The target was a DUF402 domain-containing protein from Paenibacillaceae.

Target sequence: MPKYEIFKQDNWNMILADVKGTKIEVLEISSEWGEDKHVFYSRPEMMHWVHSHYKPEEFVGRDQEYEQIIENFKKI

Starting binder, a nanobody numbered sequentially along its chain: EVQLVESGGGLVKPGGSLRLSCAASGFTFSDYKMAWFRQAPGKEREFVSKILEDGTTNYADSVKGRFTISRDNAKNSLYLQMNSLRAEDTAVYYCARRVNTMLGPKDIWGQGTLVTVSS

Predicted starting complex, target first:
């Protein structure tokens, strides 16, 4: 089953996705907040969450990182 | 501006209960993961509980079964119901909003509310 690295700062802070047919599992790993798992059953459902969850105003000065995260989700 | 204001702290006897509240403003509350942290004198700040956008909750082992986190998105409010309080629960409790980025600005924190559990 394909696994995708959406973004990785280090082994304690990264975003991974696991695609099994139409089922998409996104794992957010954070050193301070632990890990959170999100499950989607279509790419449109996932992308709706992606745009609500990753907000450009929180990436001020880091627009390239924001765009890379969004583009990597789109490639799944 | 983004603000988190905690309330509900106080002095309580062991075995007692308190309910903490956190009023949030300046952001779309329902889009963010929220958490409670605490800091006892002379110790580092520690995780207590978190609640995700979809209502999923998680607790530190030390509070599991005694504390209940909840959110009311219509009131932009986060809550912590603390039951069966113990002396080791004495701390300043902080409401926190997670920044949904890996390298962004640090998490937003309130100024805290003091909980003292003493005989």
């Amino acid at each position: 089953m394909p696994k995708y690295e959406i973004f990785k700062q280090d082994n304690w802070n990264m975003i991974l996705a696991d695609v099994k047919g139409t089922k998409i599992e996104v794992l957010e790993i954070s050193s301070e907040w632990g890990e959170d798992k999100h499950v989607f059953y279509s790419r449109p459902e996932m992308m709706h969450w992606v745009h609500s969850h990753y907000k450009p105003e929180e990436f001020v000065g880091r627009d390239q990182e924001y765009e890379q995260i969004i583009e990597n989700f789109k490639k799944i | 501006e983004v603000q988190l204001v905690e309330s509900g702290g106080g002095l309580v006897k062991p075995g007692g209960s308190l309910r903490l509240s956190c009023a949030a403003s300046g952001f779309t509350f329902s889009d963010y993961k929220m958490a409670w942290f605490r800091q006892a004198p002379g110790k580092e700040r520690e995780f207590v509980s978190k609640i995700l956008e979809d209502g999923t909750t998680n607790y530190a082992d030390s509070v599991k079964g005694r504390f209940t986190i909840s959110r009311d998105n219509a009131k932009n409010s986060l809550y912590l119901q603390m039951n069966s309080l113990r002396a080791e629960d004495t701390a300043v409790y902080y409401c926190a909003r997670r920044v949904n980025t890996m390298l962004g600005p640090k998490d937003i924190w309130g100024q805290g509310t003091l909980v003292t559990v003493s005989s």

Every structure and binding effect described here was predicted by computation, not measured.

The first step made two binder mutations, N to R at position 100 and L to I at position 103, and the predicted interaction lost strength against the parent, here the starting design. Both lay in CDR3. Neither binder could be placed reliably on the target, so no contacts explained the loss.

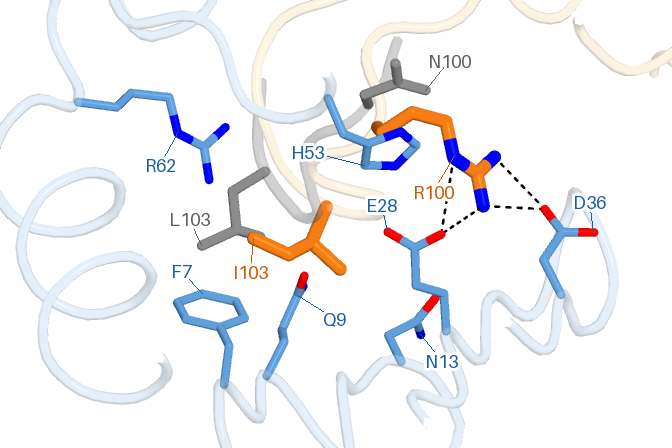
Binder N to R at position 100 and L to I at position 103, with old side chains gray, new ones orange, and target residues including Q9, H53 and R62 blue. Dashes in these pictures mark polar contacts in a single prediction; the text goes by what most predictions agree on, which may be fewer bonds.

There was reason to expect that M to F at position 34 in CDR1, with L to N at position 52 in CDR2, made binding weaker. One mutation added an aromatic ring and the other a polar amide, but how the binder met the target remained uncertain.

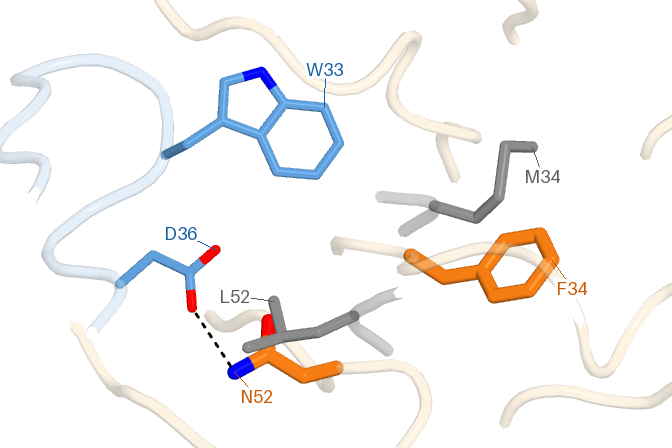
M to F at position 34 and L to N at position 52, with target W33 and D36.

Given Y to E at position 32 in CDR1 and L to K at position 52, the binder was predicted to bind less readily. Two neutral side chains became charged, and no dependable structure showed whether they found partners.

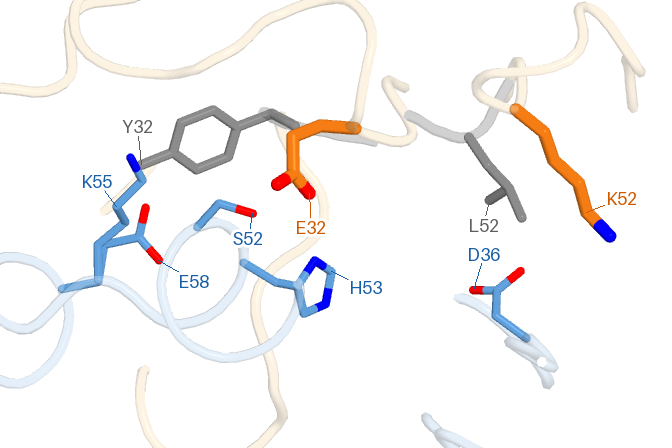
Y to E at position 32 and L to K at position 52, with target D36, K55 and E58.

What K to F at position 50 and R to N at position 97 produced was weaker predicted binding. CDR2 and CDR3 each gave up a positive charge, though the complex was too uncertain to reveal a cause.

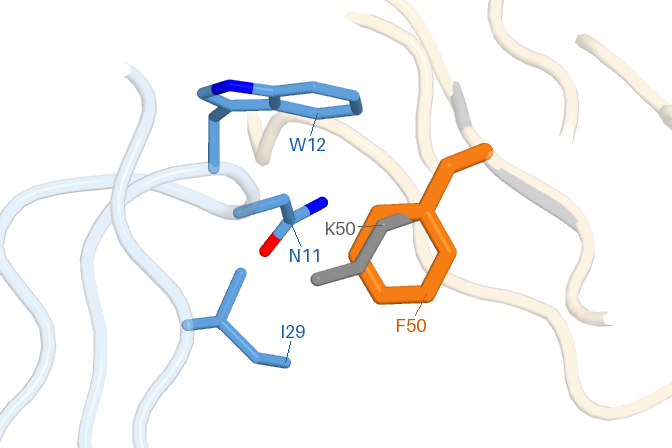
K to F at position 50, with the parent overlaid on the variant's pose beside target N11, W12 and I29.

The binder bearing L to N at position 52 and N to M at position 100 was expected to stick worse than the parent. CDR2 became more polar and CDR3 less so, again without trustworthy contacts. The starting design remained the parent.

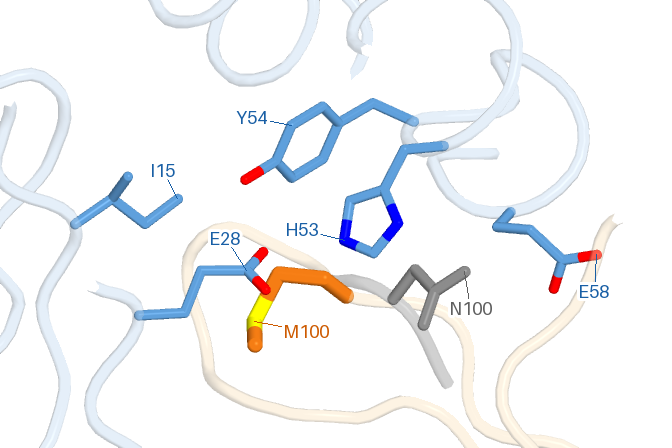
N to M at position 100, with target H53, Y54 and E58.

With E to R at position 53 and G to L at position 104, the modelled interaction lost strength. These mutations reversed a charge in CDR2 and replaced a flexible glycine in CDR3, but their effects at the interface could not be resolved.

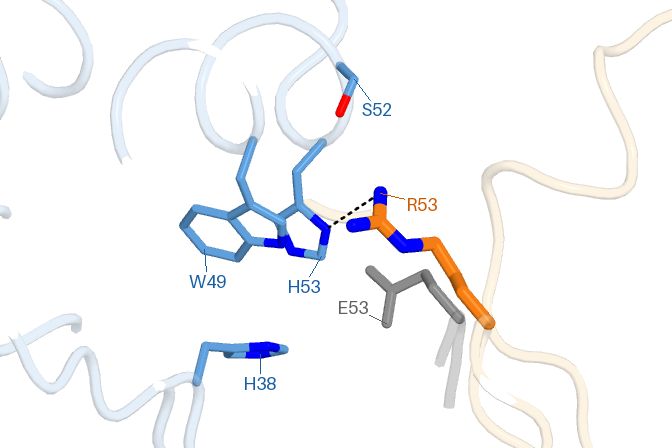
E to R at position 53, with target H38, W49 and H53.

There was reason to expect that K to T at position 33 and P to D at position 105 made binding stronger. The binder now took a credible position, with its T33 in CDR1 resting against target W33, while D105 in CDR3 made no lasting contact. A short threonine may have fitted beside the ring better than a long, charged lysine, or removing proline may have freed the loop. Both mutations passed into the new parent.

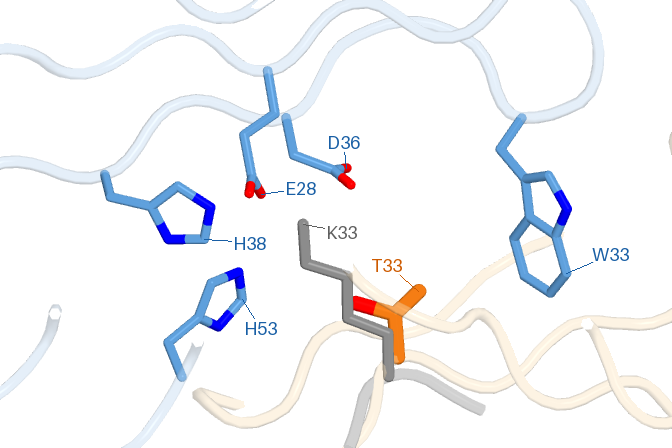
K to T at position 33, with target E28, W33 and D36.

Carrying T to V at position 101 and K to L at position 106, both in CDR3, the binder was predicted to bind less readily. In the parent, T101 lay against target E58 and F59, while K106 grazed target E58 and V60. The variant could not be placed reliably. Valine resembles threonine in shape but lacks its hydroxyl, so polarity may have mattered, although that mutation was not tested alone.

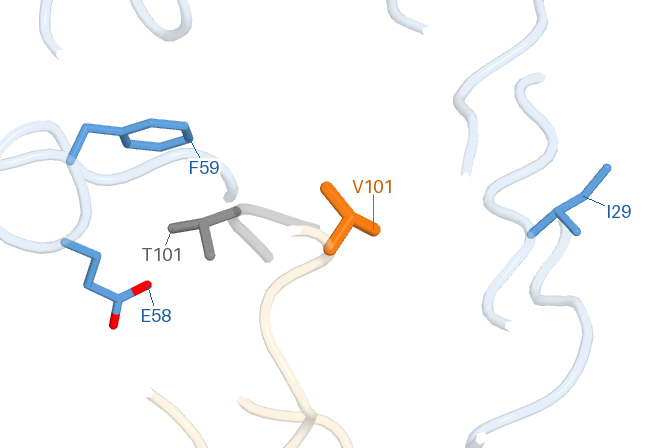
T to V at position 101, overlaid on the parent's pose beside target E58 and F59.

What K to Y at position 50 and K to W at position 106 produced was far weaker predicted binding. Binder K50 had formed a salt bridge with target D36 and hydrogen bonds to the target backbone at W33 and E35, whereas K106 was peripheral. The variant had no well-defined binding mode, plausibly because tyrosine could not replace lysine's charged amino group.

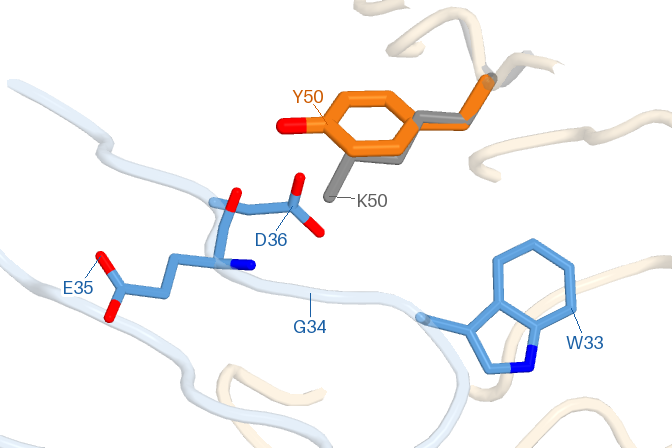
K to Y at position 50, overlaid on the parent's pose beside target W33, E35 and D36.

The binder bearing K to H at position 50 and R to W at position 98 was expected to stick far worse than the parent. R98 in CDR3 had leaned on target W33 and, like K50, formed a salt bridge with target D36. A mostly neutral histidine and an uncharged tryptophan would deprive that acid of both partners, which may explain why no convincing complex emerged.

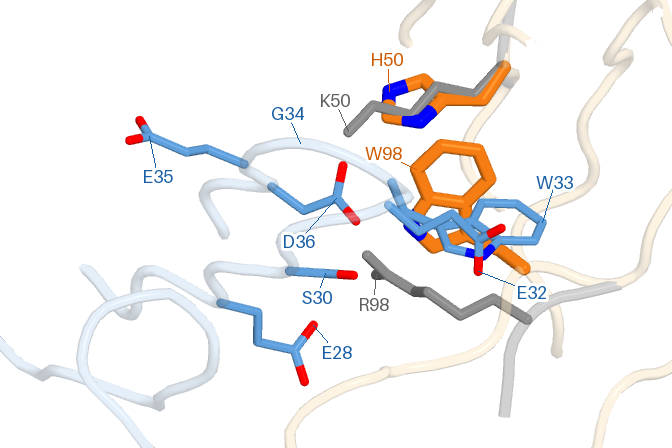
K to H at position 50 and R to W at position 98, overlaid on the parent's pose beside target E28, W33 and D36.

With T to V at position 101 and L to S at position 103, the computed interaction lost strength, and the binder's placement became uncertain. Binder L103 had lain against target R62, which a small serine might not reach. Valine at 101 had now appeared in two losing variants, casting suspicion on it without isolating its effect.

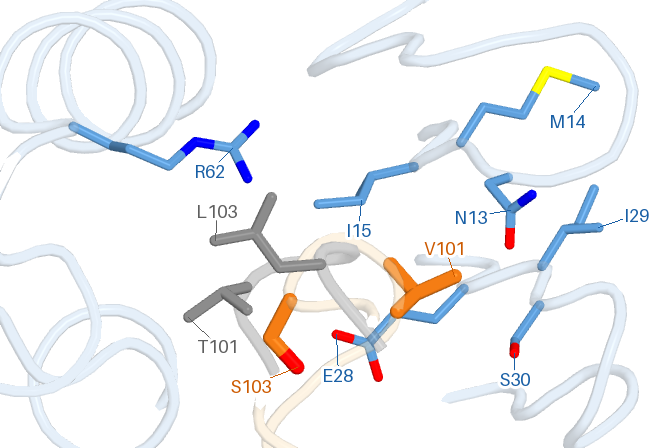
T to V at position 101 and L to S at position 103, overlaid on the parent's pose beside target M14, E28 and R62.

There was reason to expect that V to G at position 99 and L to H at position 103 made binding far stronger. Where leucine had merely touched target R62, histidine hydrogen-bonded to target Q9, R62 and E65 and nestled against the last two. Its ring can both donate and accept hydrogen bonds, which probably suited this polar patch. Glycine gave up most of valine's contact with target E58 but may have let CDR3 settle differently. Elsewhere, binder T33 and E53 gained hydrogen bonds to target D36 and W49 respectively, and binder R98 reached target E28. The pair shared the credit, and this variant became the parent.

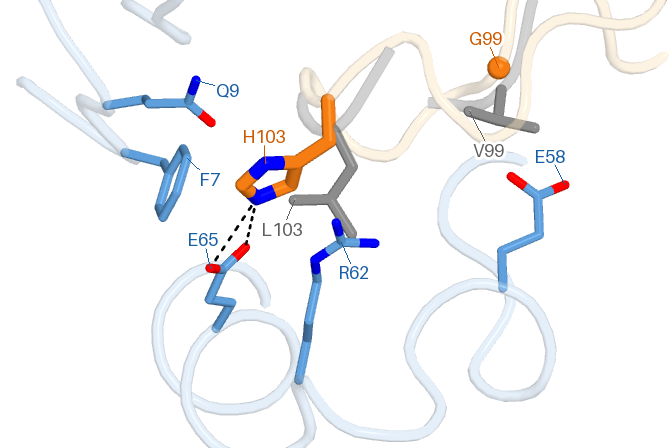
V to G at position 99 and L to H at position 103, with target Q9, E58, R62 and E65.

Given D to N at position 31 and Y to W at position 32, the binder was predicted to bind far less readily. In CDR1, D31 had formed a salt bridge with target K55, while Y32 lay against target K55 and E58 and hydrogen-bonded to the latter. Both replacements met target H53 instead, N31 through a backbone hydrogen bond and W32 through packing. Binder E53 and N100 lost hydrogen bonds to that histidine, and new bonds to target H38 and E28 apparently did not compensate. Removing the charge and hydroxyl seemed to have shifted the interface.

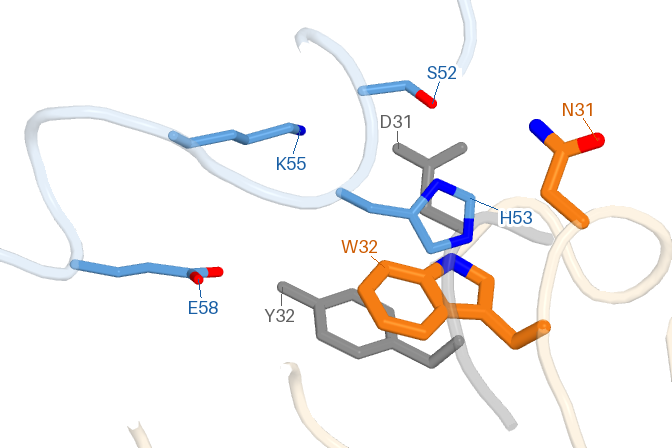
D to N at position 31 and Y to W at position 32, with target H53, K55 and E58.

What R to K at position 97 and K to L at position 106 produced was weaker modelled binding. Local contacts did not explain it, since position 97 still brushed target W33 and E58, and position 106 still lay against E58. However, binder R98 lost its packing against target E28, and binder H103 its hydrogen bond to target R62, suggesting an indirect disturbance of CDR3.

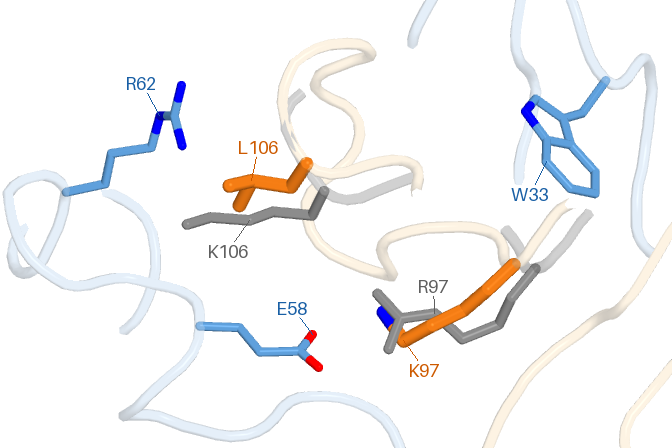
R to K at position 97 and K to L at position 106, with target W33, E58 and R62.

The binder bearing Y to K at position 32 and D to Q at position 105 was expected to stick worse than the parent. Lysine lost tyrosine's hold on target K55 and E58 and only grazed target H53. Binder D105 had by now formed a salt bridge with target R62, which neutral glutamine could not keep. Binder E53 and N100 again lost hydrogen bonds to target H53, a repetition suggesting that Y32 helped keep the loops aligned.

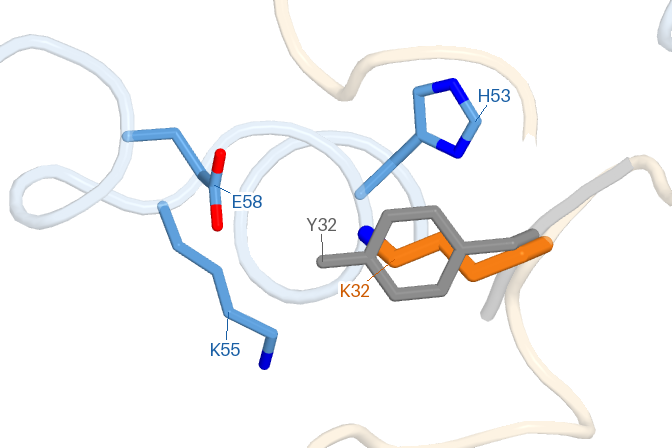
Y to K at position 32, with target H53, K55 and E58.

With K to N at position 50 and T to Q at position 101, the predicted interaction lost much of its strength, and no reliable complex remained. Asparagine, short and neutral, could not reproduce the salt bridge to target D36, while glutamine may have been too long for threonine's place beside target E58 and F59.

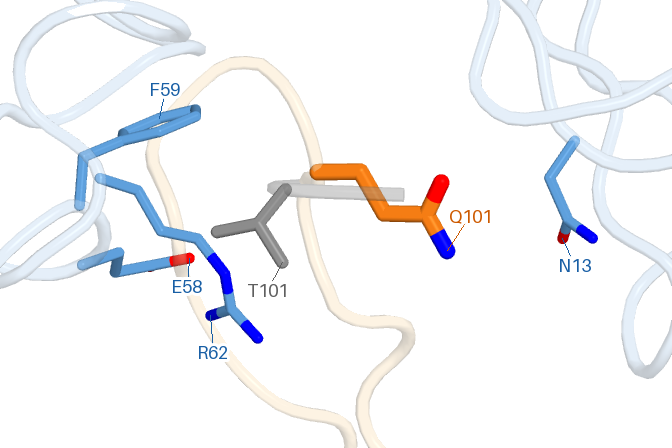
T to Q at position 101, overlaid on the parent's pose beside target E58, F59 and R62.

There was reason to expect that G to A at position 99 and K to L at position 106 made binding stronger. Both positions withdrew from target E58: A99 had no steady contact, and L106 only skimmed target R62. Binder H103 traded packing against target E65 for Q9, and binder D105 lost its salt bridge. These contacts offered no clear explanation. Alanine may have steadied the loop without valine's bulk, but leucine, despite its earlier appearance in a losing pair, could also have contributed. Both were carried forward.

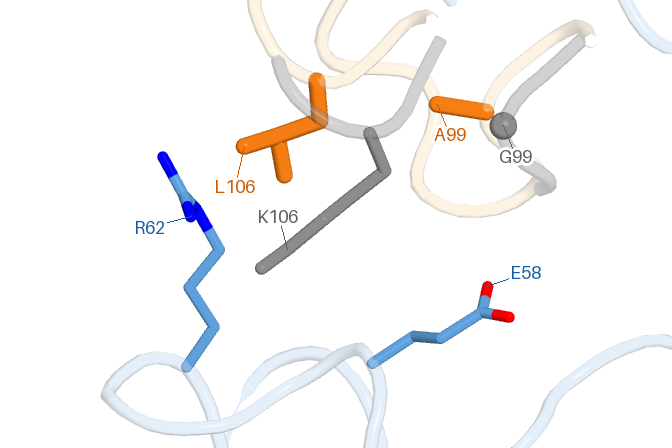
G to A at position 99 and K to L at position 106, with target E58 and R62.

Carrying R to L at position 97 and D to Y at position 107, the binder was predicted to bind far less readily. In this parent's CDR3, R97 formed a salt bridge with target E58, and D107 touched and hydrogen-bonded to target W33. The variant could not be positioned with confidence, perhaps because leucine removed the charge pairing, tyrosine crowded the tryptophan, or both.

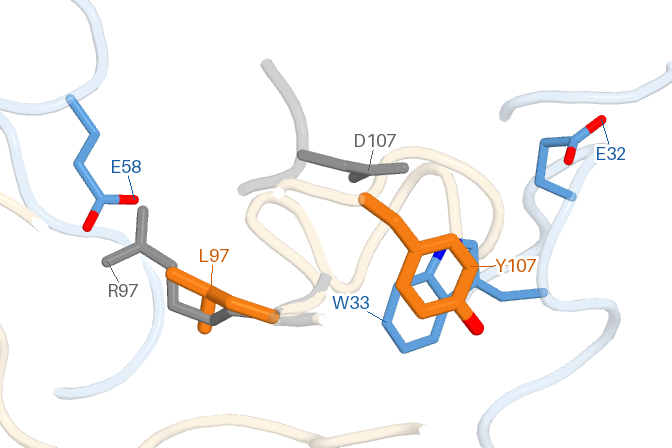
R to L at position 97 and D to Y at position 107, overlaid on the parent's pose beside target E32, W33 and E58.

The best design therefore differed from the start by T33, A99, H103, D105 and L106. Its predicted binding was far stronger, although its interface was modelled with only moderate confidence.

Final sequence: EVQLVESGGGLVKPGGSLRLSCAASGFTFSDYTMAWFRQAPGKEREFVSKILEDGTTNYADSVKGRFTISRDNAKNSLYLQMNSLRAEDTAVYYCARRANTMHGDLDIWGQGTLVTVSS

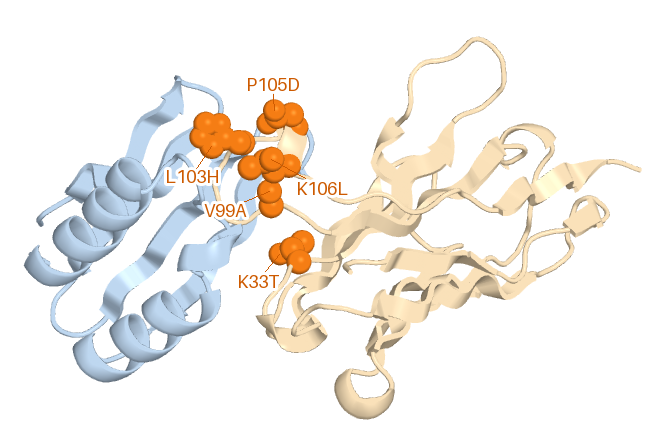
The final complex, with the target pale blue, the binder pale orange and side chains that differ from the start as orange spheres.

The predictions favored a binder that surrounded target W33 and met the target's acids with positive charge. Binder T33, A35, framework F37, A96, R98 and D107 gathered around that tryptophan. Binder K50 and R98 paired with target D36, R98 also with target E28, and R97 with target E58. Along the target's helical side, the preferred binder residues were an acidic D31 for K55, Y32 with its ring and hydroxyl for K55 and E58, hydrogen-bonding E53 and N100 for H53, and a small, polar T101 for E58 and F59. Binder M102 supplied hydrophobic packing against target F7, M14 and I15, while H103 offered a polar ring to target Q9, R62 and E65. A small residue at binder position 99 accompanied both later gains.

Because mutations came in pairs, these individual preferences remained inferences. The predictions argued most strongly against removing the positive charges at binder positions 50, 97 and 98, placing bulky aromatics at 50, 98 or 107, and replacing D31 and Y32 together.